# Side-chain replacements in a nanobody against a Paenibacillus nuclease-domain protein

The target was a Paenibacillus protein annotated as containing a Phage-Barnase-EndoU-ColicinE5/D-RelE like nuclease 2 domain, and the sequence used may be only one domain of it. The site lay across several strands and neighbouring loops, with an aspartate and an arginine side by side in one part and exposed tyrosines in another.

Target sequence: MKENIYALYNGTEYEAGIANDQEVVLRSNDPAVLNRGFILYKGLKYIKKVKRTELTDIYKKYYQAKYKNYQFVVTEDSDDKLLIIATYMDYKICEQLGMEMVDRGVYQKWVQKNEVELSITRKPI

Starting nanobody (VHH, 124 residues): EVQLLESGGGEVQPGGSLRLSCAASGFTVSDADMSWYRQAPGKQREWVSYIGPDGDTDYAESVKGRFTISRDNAKNTLYLQMSSLRAEDTAVYYCAKRIEYPIGPGQYYVRLVWGQGTLVTVKP

Folding the sequences together gives this model.
Amino acid sequence: MKENIYALYNGTEYEAGIANDQEVVLRSNDPAVLNRGFILYKGLKYIKKVKRTELTDIYKKYYQAKYKNYQFVVTEDSDDKLLIIATYMDYKICEQLGMEMVDRGVYQKWVQKNEVELSITRKPI
Amino acid sequence: EVQLLESGGGEVQPGGSLRLSCAASGFTVSDADMSWYRQAPGKQREWVSYIGPDGDTDYAESVKGRFTISRDNAKNTLYLQMSSLRAEDTAVYYCAKRIEYPIGPGQYYVRLVWGQGTLVTVKP
Repeated sequence: MKENIYALYNGTEYEAGIANDQEVVLRSNDPAVLNRGFILYKGLKYIKKVKRTELTDIYKKYYQAKYKNYQFVVTEDSDDKLLIIATYMDYKICEQLGMEMVDRGVYQKWVQKNEVELSITRKPI
Repeated sequence: EVQLLESGGGEVQPGGSLRLSCAASGFTVSDADMSWYRQAPGKQREWVSYIGPDGDTDYAESVKGRFTISRDNAKNTLYLQMSSLRAEDTAVYYCAKRIEYPIGPGQYYVRLVWGQGTLVTVKP
């Protein structure tokens, strides 16, 4: 899973990176943000450095999936599939769901995106 | 900064033994969930063994009875004693530290910090 820090700034959510205790770099691929004081960085994406106090919120996003009535963490995505992870779940349930043990107490499975209900948890930072 | 440095790999005859070491810095090995993984040529990295903060250990079926994970807290070092080595044990062996981030009740995001790996070759 790629970097997952986000910031709410002037009513819009942006991908973000923390520059220091007081400053955050906002990122976007949408050229419309040029009207909002972003600049093109190395021809790749638009950035704007702002003070942390200008943000409504800054948080990490974690994706979760409900699969066959159990809740899992999503760590990877591909075209039509998601990698769901269970930690410390009853191994009998993991076996019934066809999940593979990949470390002590850690199970995973690639599932179809249409088999799950996605949700997001935001953790303030 | 968390750093892991594996050593002790080399060439060995079938049925032989090797002890791998993983020198750790930036954290205390006895406080962490530590694992060994291995990656054979052309294959995905696979879990080999685990030791937790409580000293509990676990092993993949393919190595159970032949490999022993341990640690030396004074040296902040993780070990993997490998015995009765077979050709299929040929791989790069990696030391890994587990990092867990709770995101809800019973829901953890799990990340691994890896070492550089050490090559074990079991001769035909």

Numbering is sequential along each chain and follows no antibody scheme. All structures and binding outcomes were computed, and none was measured.

In the starting model, the binder's Ser35, Tyr37, Trp47 and Arg98 surrounded target Asp103, while its CDR2 gathered around target Arg104. CDR3 reached across the strands near target Tyr62 and also met target Tyr88.

## Threonine in place of Tyr109

Tyr109 in the binder's CDR3 rested against target Tyr62 and Thr75. Given threonine there, the model expected greatly diminished binding, so the starting design remained the current lead. No reliable pose emerged, perhaps because a short, branched side chain could not fill the ring's space.

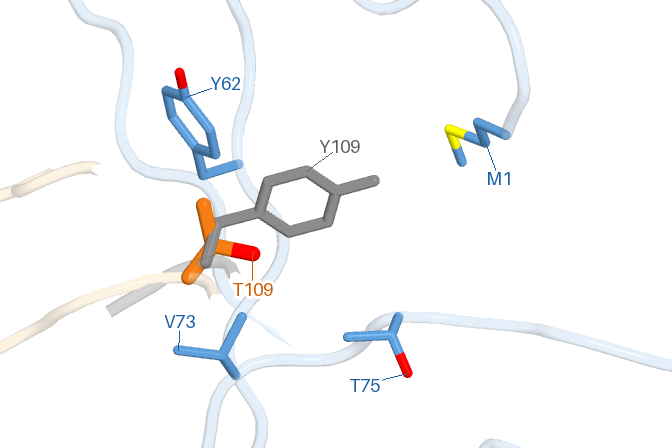
Threonine (orange) in place of binder Tyr109 (gray), with target Met1, Tyr62, Val73 and Thr75 in blue. Each close-up shows one of several predicted models, with close polar atoms joined by dashes; the discussion ignores those that don't recur across predictions.

## Aspartate in place of Tyr101

Binder Tyr101, also in CDR3, had no persistent contact with the target. The predicted outcome of putting aspartate there was an improvement, and this variant became the current lead. Asp101 settled against target Tyr62, while binder Gln107 gained a hydrogen bond to target Gln64 and lost contact with Val73. A smaller residue may have let the loop sit more comfortably.

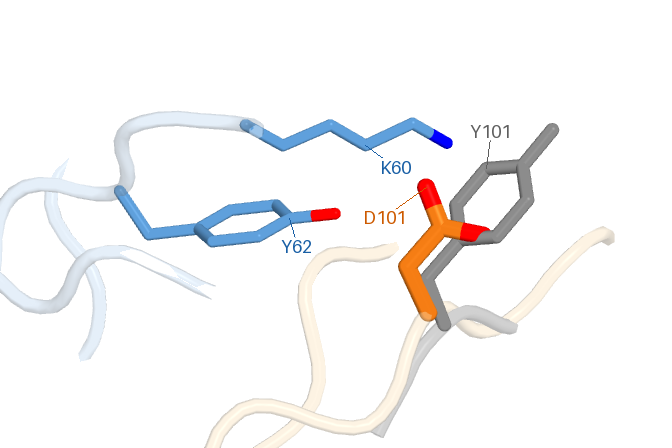
Aspartate in place of binder Tyr101, with target Lys60 and Tyr62.

## Arginine in place of Tyr50

The binder's Tyr50, in CDR2, lay against target Arg104. The arginine variant's modelled affinity was far lower than the current lead's, and it was dropped. It could not be placed with confidence, plausibly because a positive charge now faced Arg104 where an aromatic ring had supported it.

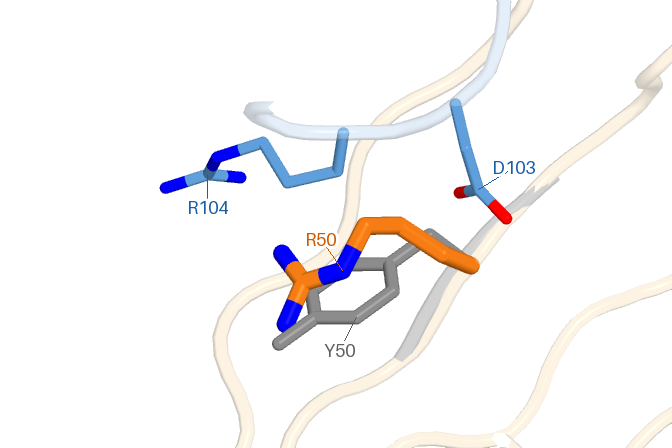
Arginine in place of binder Tyr50, overlaid on the earlier pose with target Asp103 and Arg104.

## Valine in place of Arg98

From CDR3, binder Arg98 formed a salt bridge with target Asp103 and hydrogen bonds to target Tyr88 and the Arg104 backbone. With valine, the model expected much weaker binding, so arginine stayed. There was no dependable pose to inspect, but valine has neither the charge nor the hydrogen-bond donors for those interactions.

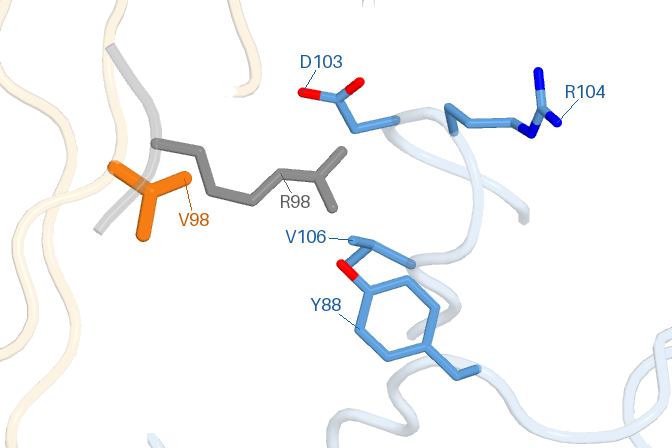
Valine in place of binder Arg98, overlaid on the earlier pose with target Tyr88, Asp103, Arg104 and Val106.

## Tryptophan in place of Tyr50

This replacement enlarged the binder ring that lay against target Arg104. The computed outcome was essentially no change, and the current lead kept tyrosine. Trp50 still met Arg104; elsewhere, binder Tyr109 picked up target Met1 and binder Gln107 lost its hydrogen bond to target Gln64. Either aromatic face apparently suited the arginine's flat, charged end.

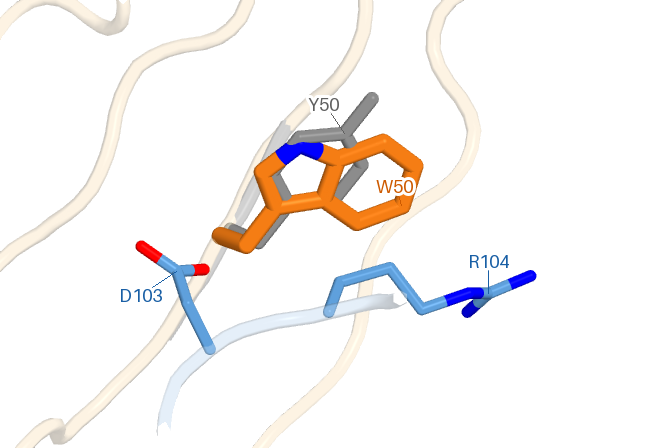
Tryptophan in place of binder Tyr50, with target Asp103 and Arg104.

## Serine in place of Gly104

Gly104 in the binder's CDR3 made no lasting target contact. The serine variant's predicted affinity was higher, and it became the current lead. Ser104 hydrogen-bonded to target Gln64, binder Gln107 gained packing against target Phe72, and binder Arg98 lost its hydrogen bond to target Tyr88. Giving the glutamine a small polar partner probably contributed to the gain.

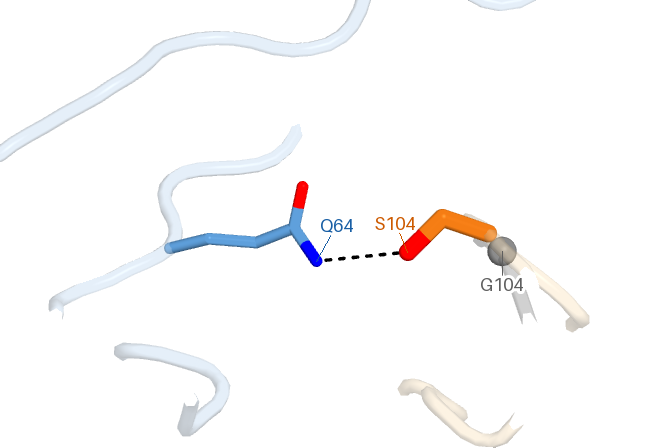
Serine in place of binder Gly104, with target Gln64.

## Isoleucine in place of Thr57

Binder Thr57, in CDR2, only grazed target Arg104. Given isoleucine, the model expected binding to be about the same, and threonine was retained. Ile57 found no consistent partner, suggesting that this side chain contributed little to the interface.

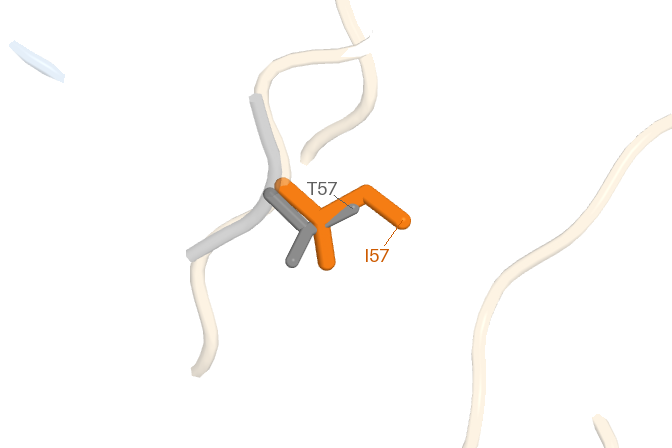
Isoleucine in place of binder Thr57, with no target residue near enough to draw.

## Phenylalanine in place of Tyr109

Binder Tyr109 by now touched target Met1 as well as Tyr62 and Thr75. Removing its hydroxyl made no appreciable difference to predicted engagement, and the current lead stood. Phe109 lost Met1 but kept Tyr62 and Thr75. Set beside the threonine variant, this pointed to the ring as the important part.

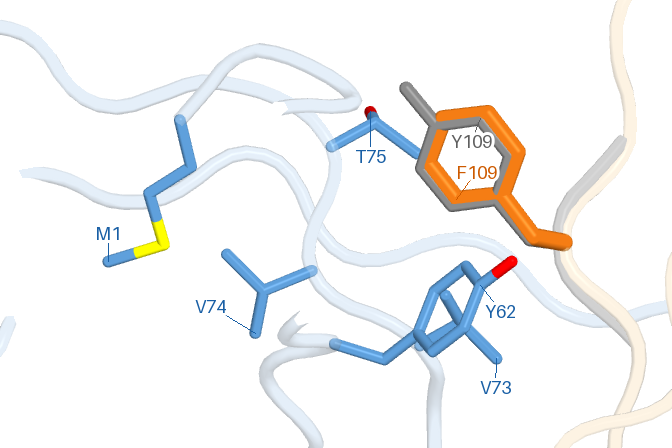
Phenylalanine in place of binder Tyr109, with target Met1, Tyr62, Val73, Val74 and Thr75.

## Tyrosine in place of Asp101

In the current lead, binder Asp101 made only glancing contact with target Tyr62. The tyrosine variant's computed affinity was lower, so aspartate was carried forward. Tyr101 again had no stable partner, although a backbone hydrogen bond appeared between binder Ile103 and target Lys123. The contacts did not explain the loss, but both comparisons favored the smaller residue.

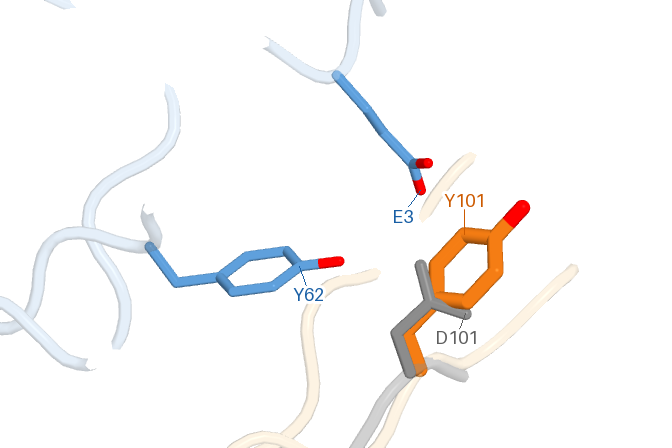
Tyrosine in place of binder Asp101, with target Glu3 and Tyr62.

## Valine in place of Ile103

Ile103 in the binder's CDR3 sat on a strand surface formed by target Tyr62, Gln64, Val73 and Thr121. With valine, the model expected improved binding, and this variant became the current lead. Val103 kept the same partners, while binder Asp101 closed onto target Tyr62 and binder Tyr108 onto target Thr87. Trimming a carbon may have let the surrounding loop fit more closely.

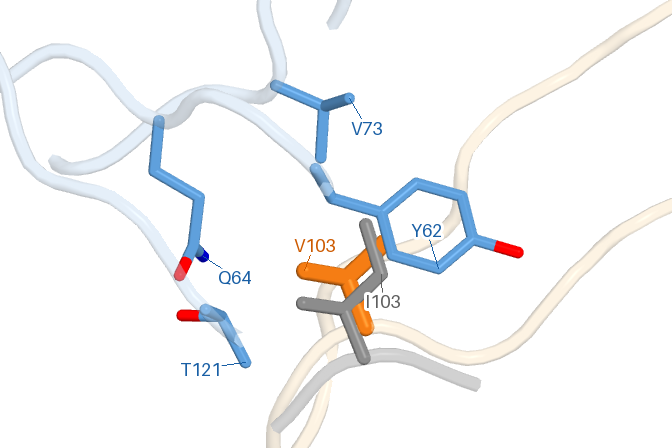
Valine in place of binder Ile103, with target Tyr62, Gln64, Val73 and Thr121.

## Glutamate in place of Tyr50

Here an acidic side chain replaced the binder ring lying against target Arg104. The predicted outcome was a large loss, and tyrosine stayed. The model found no convincing arrangement for the complex. Since both charges fared badly and tryptophan was tolerated, the position seemed to need an aromatic surface. Glutamate may also have been repelled by binder Asp56 and Asp58, already paired with that arginine.

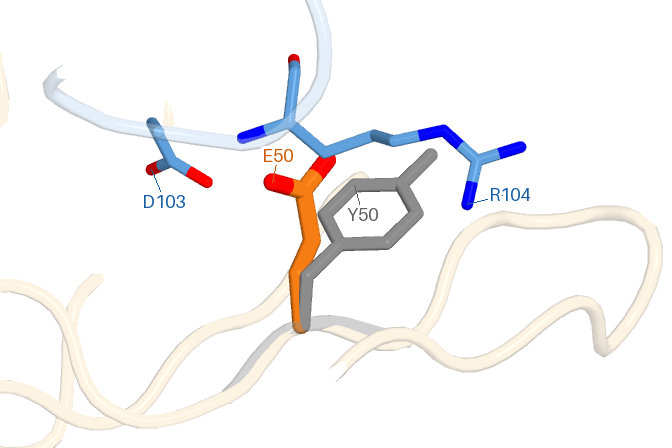
Glutamate in place of binder Tyr50, overlaid on the earlier pose with target Asp103 and Arg104.

## Asparagine in place of Ser35

Binder Ser35, in CDR1, hydrogen-bonded to target Asp103. The asparagine variant's modelled affinity fell far below the current lead's, and it was set aside. Asn35 merely brushed Asp103, and the binder's framework Trp47 lost both its hydrogen bond to that residue and its contact with target Val102. Binder Arg98 did regain its bond to target Tyr88, but the larger amide had probably crowded a tight polar site.

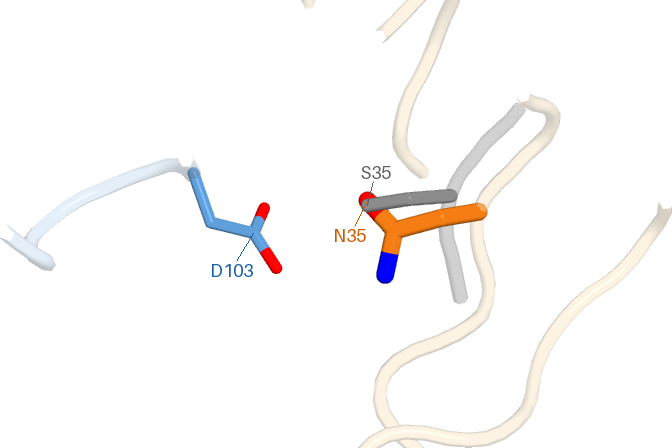
Asparagine in place of binder Ser35, with target Asp103.

## Aspartate in place of Ser35

This variant exchanged the same binder hydroxyl, a partner of target Asp103, for a carboxylate. Given that replacement, the model expected sharply diminished binding, and serine was kept. No trustworthy pose resulted; charge repulsion likely compounded the extra bulk.

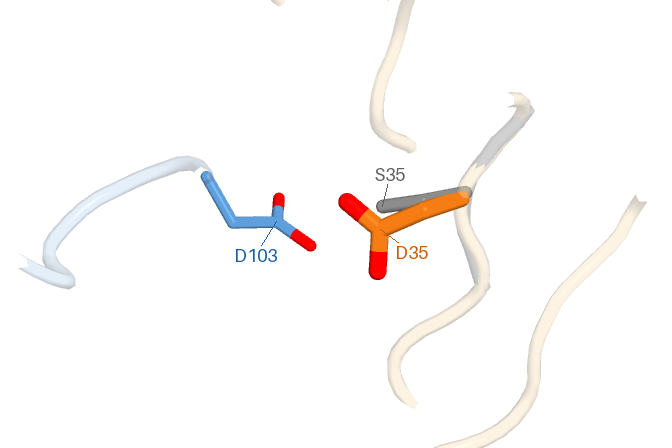
Aspartate in place of binder Ser35, overlaid on the earlier pose with target Asp103.

## Glutamate in place of Asp56

Asp56 in the binder's CDR2 formed a salt bridge with target Arg104. Lengthening it to glutamate left computed engagement about the same, and the current lead was unchanged. Glu56 preserved the bridge, suggesting that this charge pair tolerated some variation in reach.

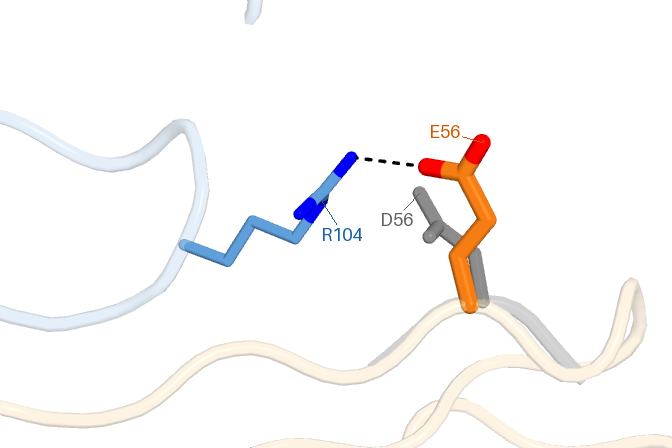
Glutamate in place of binder Asp56, with target Arg104.

## Serine in place of Asp101 and tyrosine in place of Leu112

These CDR3 replacements came together. Binder Asp101 had leaned on target Tyr62 and hydrogen-bonded to it, while binder Leu112 had scarcely reached target Met1. The variant's predicted affinity was higher than the current lead's, and both replacements were kept.

Ser101 stayed against Tyr62 without the hydrogen bond, and Tyr112 both packed against target Asp103 and hydrogen-bonded to it, while binder Tyr37 lost its own bond to that aspartate. Binder Arg98 regained its bond to target Tyr88, and binder Tyr109 met target Glu3, hydrogen-bonding to its backbone. Binder Arg111 also no longer sat near the like charge of target Lys60. The new partner for Asp103 may have helped, but neither replacement was tested alone, so the credit could not be divided.

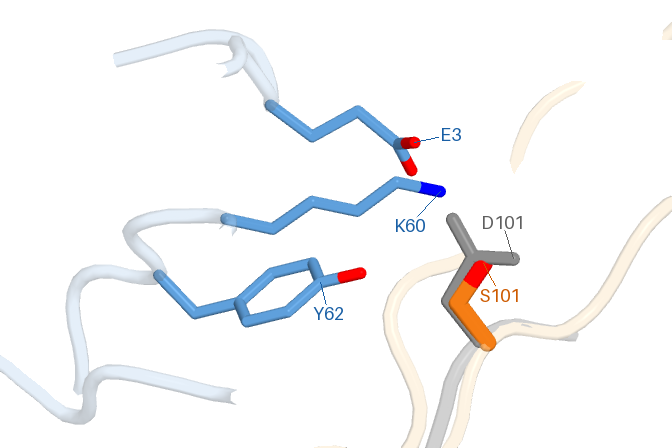
Serine in place of binder Asp101, with target Glu3, Lys60 and Tyr62.

## The resulting design and what the target favored

That last variant was the best overall, with a confidently modelled interface and far better predicted binding than the start. It carried serine in place of Tyr101, valine in place of Ile103, serine in place of Gly104 and tyrosine in place of Leu112.

Final nanobody: EVQLLESGGGEVQPGGSLRLSCAASGFTVSDADMSWYRQAPGKQREWVSYIGPDGDTDYAESVKGRFTISRDNAKNTLYLQMSSLRAEDTAVYYCAKRIESPVSPGQYYVRYVWGQGTLVTVKP

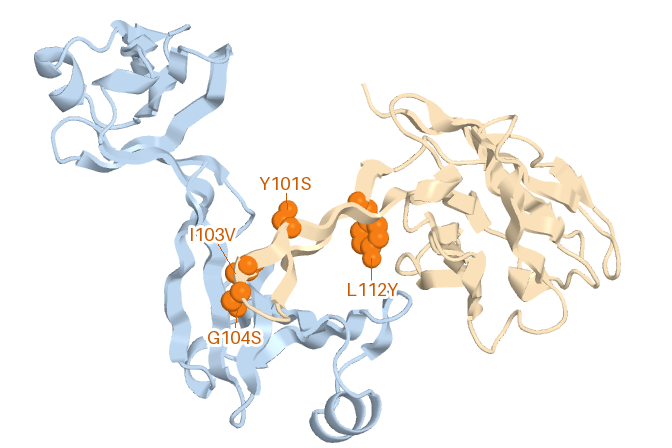
The whole final complex, with the target pale blue, the binder pale orange and side chains that differ from the start as orange spheres.

The predictions favored a close polar fit around target Asp103: a small hydroxyl at binder position 35 and arginine at 98, accompanied by Trp47 and Tyr112, with binder Tyr37 holding the adjacent Val102 backbone. For target Arg104, they favored an aromatic ring at binder position 50 alongside acids at 56 and 58, with either aspartate or glutamate serving at 56.

Over the strands around target Tyr62 and Gln64, they favored compact binder side chains: a small polar residue at 101, valine at 103 and serine at 104. An aromatic ring remained important at 109. Binder Gln107 held the backbone of target Gln71 and Phe72, and binder Glu100 and Tyr108 covered target Tyr88, though those binder positions were never varied.

By these predictions, a binder should avoid a larger or acidic residue at 35, either charge at 50, loss of the arginine at 98, a bulky ring at 101 and loss of the ring at 109.